Interviewer: How does a nanobody grip a site where exposed strand backbone runs among greasy side chains and acidic ones? That is the problem posed by this BppU N-terminal domain-containing protein from Erysipelotrichaceae.

The target sequence is: MNDIELIRGDTLILDLSITDMDGEAYELQPDDECLFTVKKNVYKKDPVIQKRITGSSFQIEPKDTESLSFGSYVYDVQLTLVSGEVHTIIPPSAFKVLEEVTW

The starting nanobody is: EVQLVESGGGLVQAGGFLRLSCELRGSSFGTAIIAWFRQAPGKEREFVAGMGANTYYAEFVKGRFTISRDNAKSTVYLQMSSLKPEDTAIYFCARTDIFVSNNYGTNFDYWGRGTQVTVSS

Co-folded model of the target and the binder:
Amino acid sequence: MNDIELIRGDTLILDLSITDMDGEAYELQPDDECLFTVKKNVYKKDPVIQKRITGSSFQIEPKDTESLSFGSYVYDVQLTLVSGEVHTIIPPSAFKVLEEVTW
Amino acid sequence: EVQLVESGGGLVQAGGFLRLSCELRGSSFGTAIIAWFRQAPGKEREFVAGMGANTYYAEFVKGRFTISRDNAKSTVYLQMSSLKPEDTAIYFCARTDIFVSNNYGTNFDYWGRGTQVTVSS
């Protein structure tokens, strides 16, 4: 449902809406760890992209994808609170890197 | 249960104005990402405008429409001006948790029933 597609090397802006267990809006705190993580597949240990989210918007930059092979990857967004609680904000979803047509 | 309720549609002459409203019920409004879509008969549904941390407009809007929000009323508005017969469609609002700047038409998980806008020549 939350699939992302982009042409390799493009800049992409993402807006994110976070709610707590009661359905109330949640504002990320400085000590929170909210991570956008892309992997080749769910079984890989090492991400190909990992970015810390500090607000309600973030970017995928050209350098994040310029060295990636074309194809389908998986991503999620996970919030870890200071308490150690871990919350999945965006469940595992497709991240597709498409080939540019211009040479 | 999350509900989106559109209102404000109607019949208007070309060059006219309308303000559409989208009320979010059953969920927190404060950080909700809300967008407007439209669908004309025989056409695919298309993105019009969206609002999360950033504001986004489809190219065909060209400054004619403005999206805004009133958190106290849990409502997102679409102020439409300089309306053209081509703007005739059912207008829907929708909600998502993530919005991507290059793909306005996907990943919306809640939809309203729509409100009809008809622009006569």

Designer: It has to satisfy hydrogen-bonding groups while covering the nonpolar ones. All structures and binding effects here are computed predictions, with no laboratory measurement behind them. Numbering is sequential along each chain, not by an antibody scheme. Edits are always in the binder, and each variant is compared with the reference, the best design up to that point.

Interviewer: What happens with A32→S in CDR1 and N54→I in CDR2?

Designer: The pair is predicted to be severely damaging. A32 only grazes target S17, but N54 hydrogen-bonds to target D15 and S57, which an isoleucine side chain cannot do. That may be the cause, though the edits come together and the variant has no reliable pose to inspect.

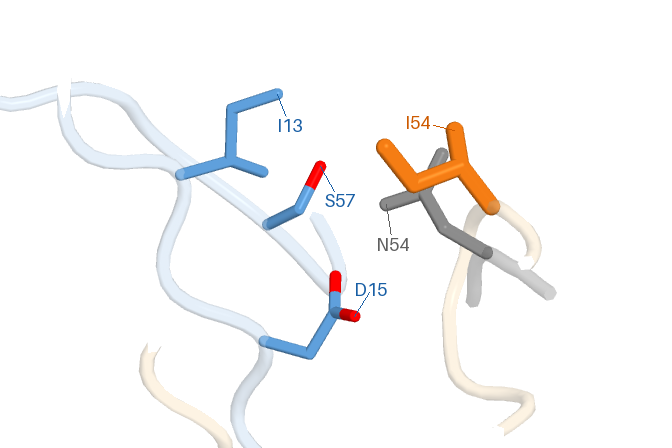
N54→I near target I13, D15 and S57, with the old side chain gray, the new one orange and target residues blue. Only one of the repeated predictions is pictured each time, with dashes for its possible hydrogen bonds; the discussion ignores those that don't recur across predictions.

Interviewer: And T31→N in CDR1?

Designer: Predicted affinity rises, and this becomes the reference. Asparagine keeps threonine's hydrogen bonds to target S17 and the I18 backbone, still rests against target A25, and adds packing on S17. Its longer polar side chain plausibly fits this loop more closely.

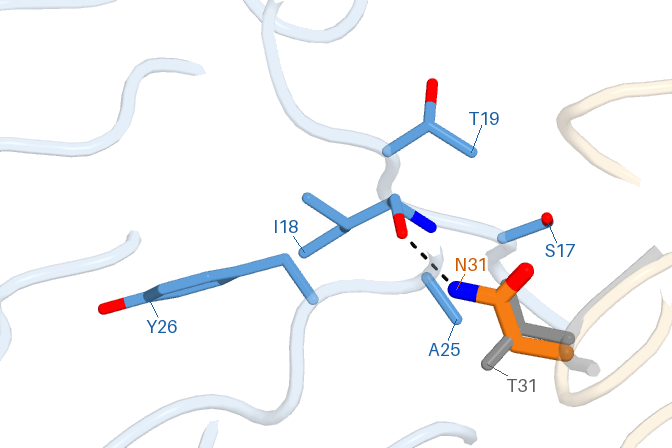
T31→N with target S17, I18, T19, A25 and Y26.

Interviewer: What about G52→H in CDR2 with D97→Y in CDR3?

Designer: The modelled interaction gets weaker. Histidine packs against target D15 and S56, where glycine hardly made contact, and tyrosine keeps the backbone bond to target S17 while adding packing there. However, binder A53 and N54 lose their backbone bonds to D15, and A53 leaves target S56. Added bulk may displace CDR2, but neither edit is isolated.

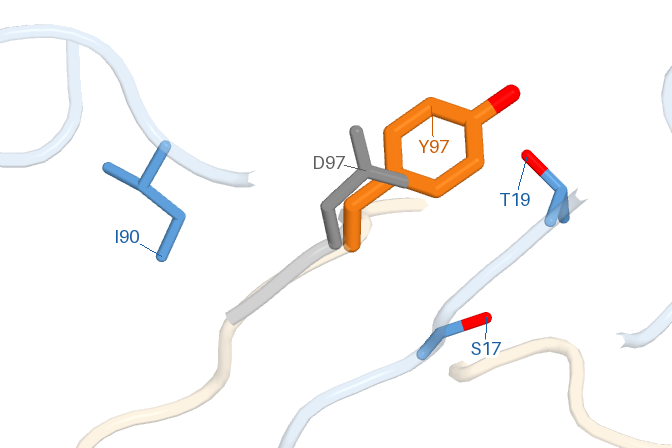
D97→Y with target S17, T19 and I90.

Interviewer: How does F99→I in CDR3 fare?

Designer: It is predicted to be tolerated, with no real change, so the reference stays. Both residues pair backbone to backbone with target D15, a bond that needs no particular side chain. Isoleucine also packs on D15, to no evident benefit.

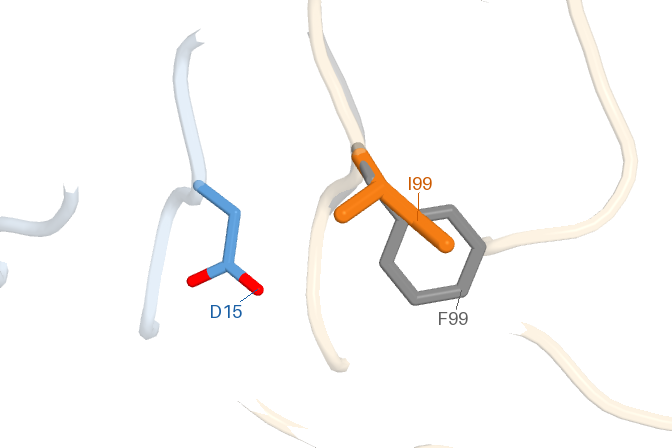
F99→I beside target D15.

Interviewer: Take S28→H in CDR1 with R95→K in CDR3.

Designer: Predicted affinity is about level, and neither edit is kept. Serine bonds to the backbone of target G23 and A25 and packs on E24 and A25, whereas histidine retains only the E24 packing. Lysine gives up arginine's faint contact with target S17 and T19. These contacts seem dispensable, unless the edits offset each other.

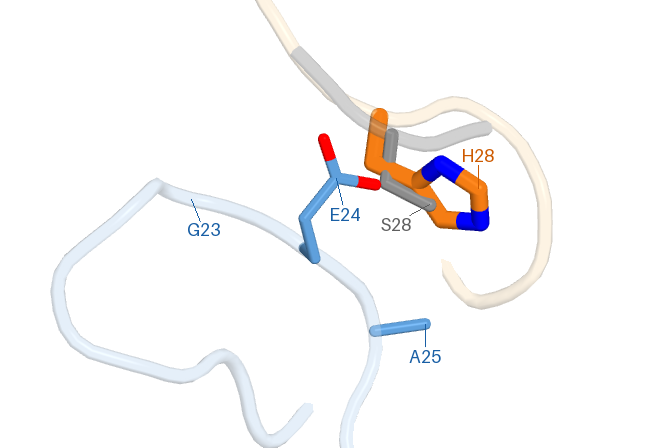
S28→H with target G23, E24 and A25.

Interviewer: What does F99→L do?

Designer: It is predicted to improve binding and is carried forward. The backbone bond to target D15 persists, and binder N107 recovers a hydrogen bond to the target D3 backbone. Leucine may let CDR3 settle differently, but the local contacts do not explain its advantage over phenylalanine or isoleucine.

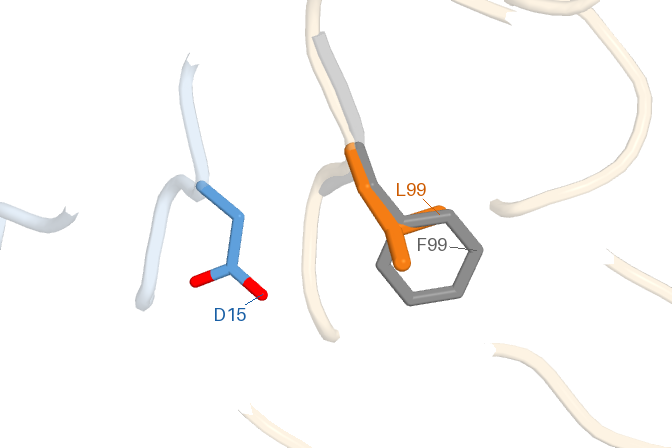
F99→L beside target D15.

Interviewer: And R95→H?

Designer: Predicted affinity falls sharply. Arginine merely brushes target T19, histidine has no stable target contact, and binder N54 loses its bond to target S57. Since lysine was tolerated in the earlier pair, a long, positive side chain may help support the binding loops here.

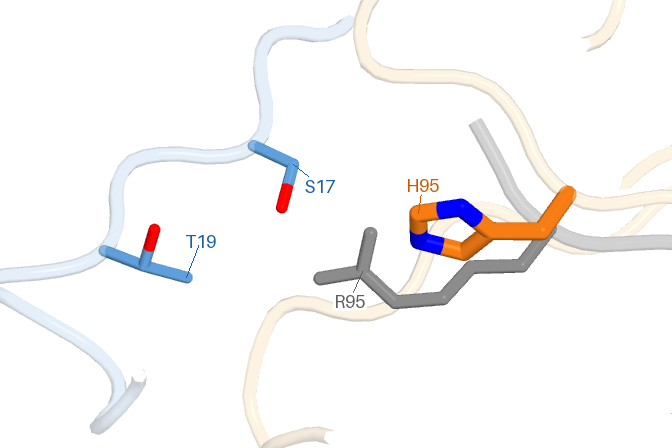
R95→H with target S17 and T19.

Interviewer: What comes of A32→L?

Designer: It is predicted to impair binding. Either residue only skims target S17, but the neighbors change: binder N31 loses a bond to S17, S28 leaves target E24, and I98 leaves target L16. Binder S27 gains a bond to the target G23 backbone. I infer that the larger side chain disturbs CDR1.

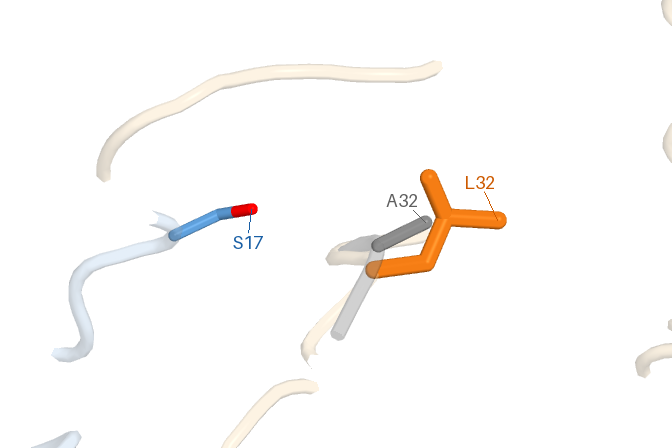
A32→L beside target S17.

Interviewer: Consider T96→L and I98→T, both in CDR3.

Designer: The modelled interaction gets far weaker. T96 has only marginal contact with target N2 and S17, while I98 packs against target N2, L14, L16 and I90. A smaller, polar threonine would cover that mostly greasy patch poorly. Still, no trustworthy pose emerges, and the leucine could also be responsible.

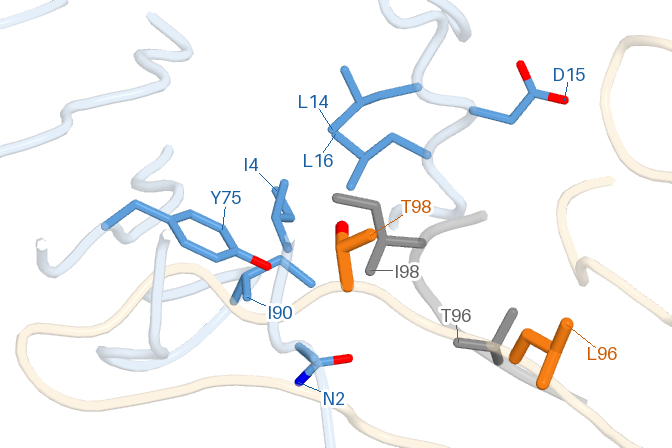
I98→T and T96→L overlaid on the reference pose, with target N2, I4, L14, D15, L16, Y75 and I90.

Interviewer: How about D109→I, late in CDR3?

Designer: Predicted binding is essentially unchanged, and the reference stands. Aspartate's hydrogen bond to the target M1 backbone disappears, isoleucine finds no lasting contact, and binder I98 loses its packing on target L16. A bond to the chain's potentially mobile end may be worth little.

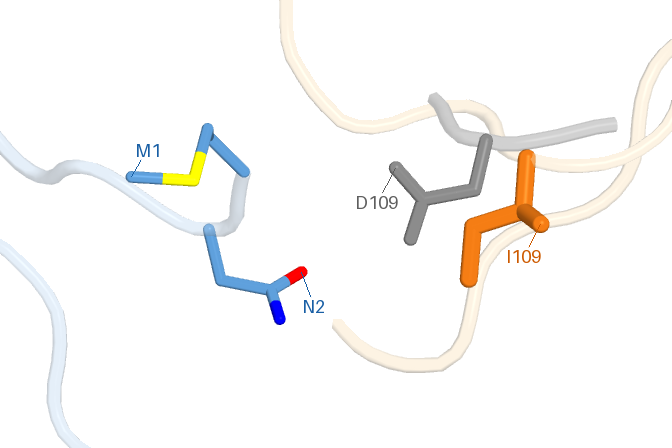
D109→I with target M1 and N2.

Interviewer: What happens with N54→Y?

Designer: This edit is predicted to be highly damaging, and the variant has no dependable pose. Asparagine packs on target D15 and bonds to both D15 and S57. Tyrosine can hydrogen-bond too, but its hydroxyl lies much farther out. Together with the isoleucine variant, this suggests a need for a compact polar side chain.

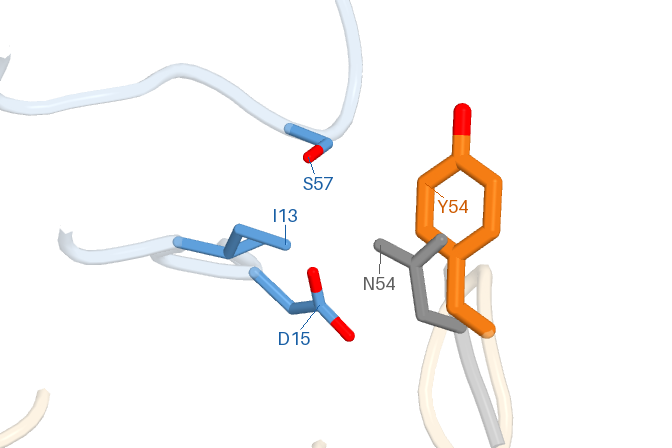
N54→Y overlaid on the reference pose, with target I13, D15 and S57.

Interviewer: And D97→N together with I98→L?

Designer: The modelled interaction gets stronger, so both enter the reference. N97 keeps the backbone pairing with target S17. L98 still packs on target L14 and I90 but no longer on N2 or L16, and binder N107 loses its bond to target D3. Those losses do not explain the gain. Removing a negative charge near an acidic target might help, as might leucine's shape, but I cannot separate them.

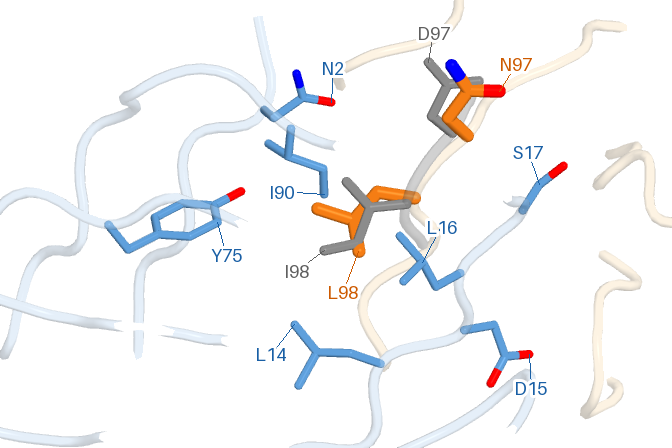
I98→L and D97→N with target N2, L14, D15, L16, S17, Y75 and I90.

Interviewer: What about N102→M in CDR3?

Designer: Predicted affinity falls steeply. Methionine preserves the packing on target L12 but loses asparagine's hydrogen bond to the target E5 backbone, and binder L98 leaves target I90. Binder N103 picks up a bond to E5, and S28 one to target G23, without making up the loss. The amide at 102 probably anchors this stretch.

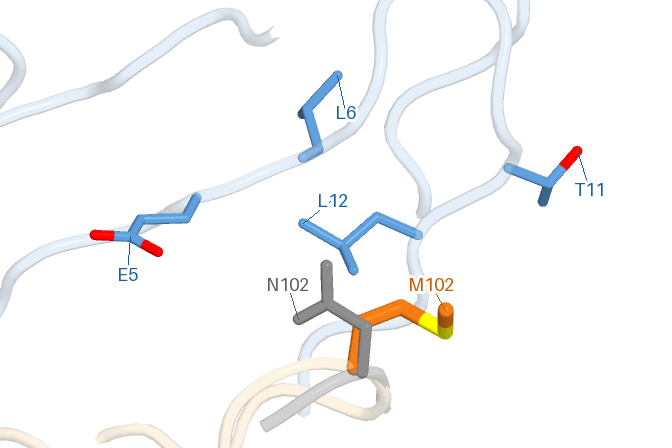
N102→M with target E5, L6, T11 and L12.

Interviewer: Take Y56→L in CDR2 with L99→Y.

Designer: Together they are predicted to impair binding greatly. Binder Y56 hydrogen-bonds to and packs on target D15, and leucine does neither. Y99 keeps its backbone bond and adds packing on D15, while binder L98 shifts from target I90 to I4. Losing the hydroxyl at 56 is a plausible cause, though either edit could contribute.

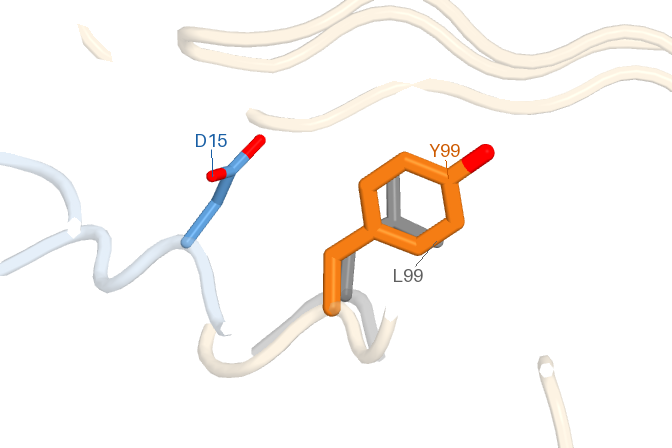
L99→Y beside target D15.

Interviewer: How does N102→E fare?

Designer: The modelled interaction weakens. Glutamate still packs on target L12, but the bond to the target E5 backbone goes, as does binder L98's contact with target I90. Like methionine, glutamate has no side-chain hydrogen-bond donor, which may be what this position needs.

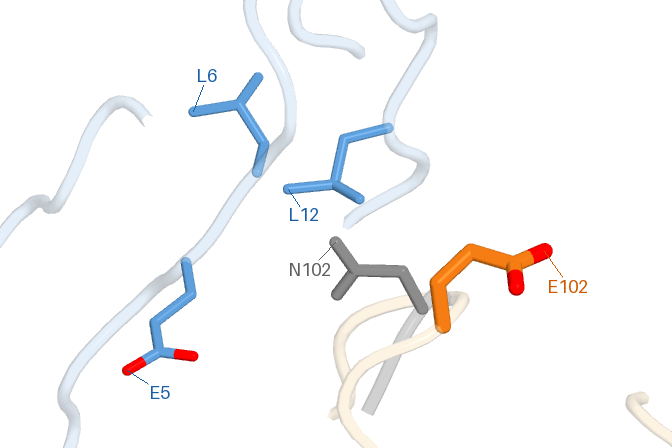
N102→E with target E5, L6 and L12.

Interviewer: And Y56→W?

Designer: It is predicted to be damaging. Tryptophan packs on target I13 and gives up tyrosine's hydrogen bond and packing with target D15. Binder L98 gains contact with target I4, yet the extra nonpolar contact apparently cannot replace the hold on the aspartate.

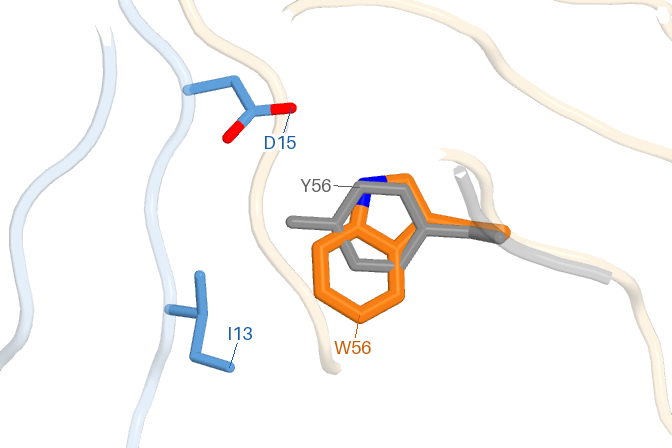
Y56→W with target I13 and D15.

Interviewer: What does Y56→T do?

Designer: Predicted affinity falls. Threonine makes no persistent target contact, so both interactions with target D15 are lost. It has a hydroxyl but presumably lacks the reach that tyrosine's ring provides.

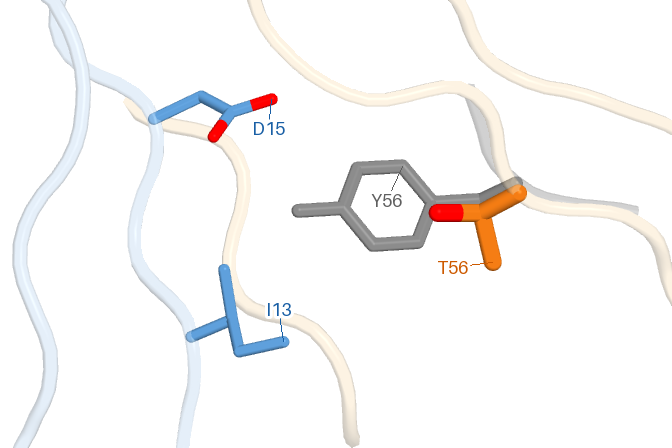
Y56→T with target I13 and D15.

Interviewer: What about N31→S with Y56→S?

Designer: The modelled interaction becomes much weaker. Binder S31 keeps only its backbone bond to target S17, losing the other bonds to S17 and I18 and the packing on S17 and A25. The serine at binder position 56 loses hold of target D15. Binder L98 also leaves target I90, while S28 gains a bond to target E24. Both serines look too short, though their shares are unknown.

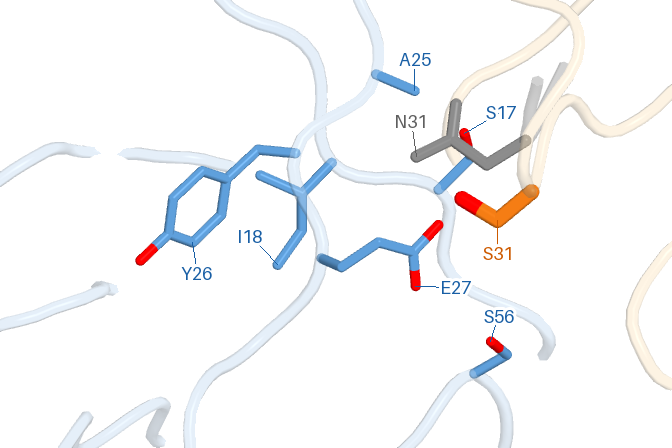
N31→S with target S17, I18, A25, Y26, E27 and S56.

Interviewer: And L98→Y?

Designer: It is predicted to impair binding severely. Tyrosine keeps contact with target I90 and both bonds to and packs on target N2, but it loses target L14. The patch seems to suit a branched aliphatic side chain better than a large ring with a polar tip.

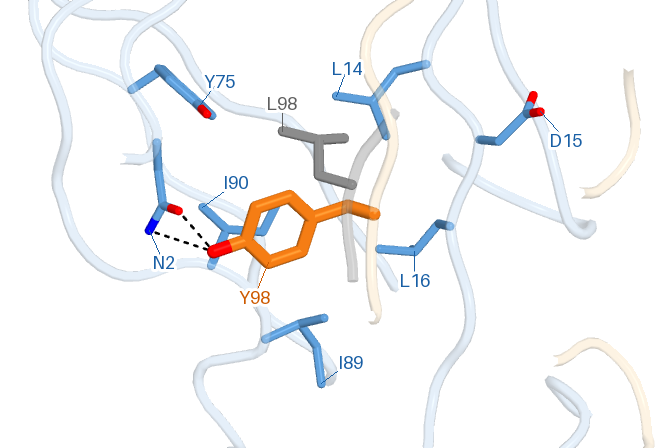
L98→Y with target N2, L14, D15, L16, Y75, I89 and I90.

Interviewer: Which design comes out best overall?

Designer: The one carrying T31→N, F99→L, D97→N and I98→L. Its predicted binding is far stronger than that of the starting design, although the modelled interface has only moderate confidence.

Its sequence is: EVQLVESGGGLVQAGGFLRLSCELRGSSFGNAIIAWFRQAPGKEREFVAGMGANTYYAEFVKGRFTISRDNAKSTVYLQMSSLKPEDTAIYFCARTNLLVSNNYGTNFDYWGRGTQVTVSS

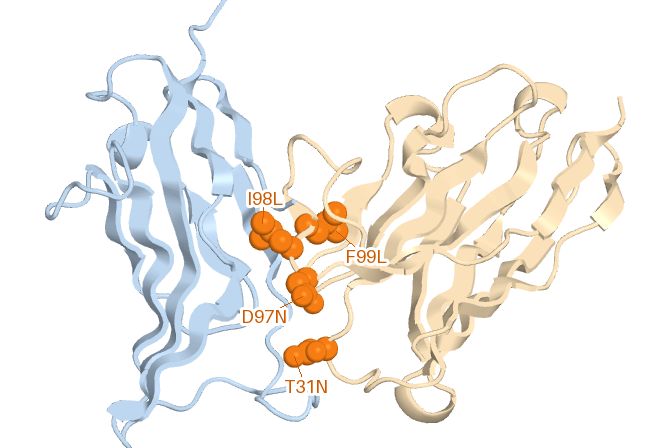
The whole final complex, with the target pale blue, the binder pale orange and side chains that differ from the start as orange spheres.

Interviewer: So what does this target want from a binder?

Designer: The predictions favor a CDR3 that pairs with the target backbone, through binder positions 97, 99 and 101 opposite target S17, D15 and I13. Leucine is favored at 99, and asparagine at 97 and leucine at 98 are favored as a pair. Binder L98 and V100 cover the nonpolar patch formed by target L12, L14 and I90.

Around that strand, the models prefer polar side chains of the right reach: binder N54 and Y56 on target D15, N31 on target S17 and I18, and N102 on the target E5 backbone. They also favor keeping 32 small and 95 long and positive, while 28 and 109 appear more forgiving. Avoid a bulky ring at 54 or 98, and avoid trading the hydrogen bonds at 56 or 102 for packing alone. Against this target, added contacts often go with weaker predicted binding when those anchors are lost.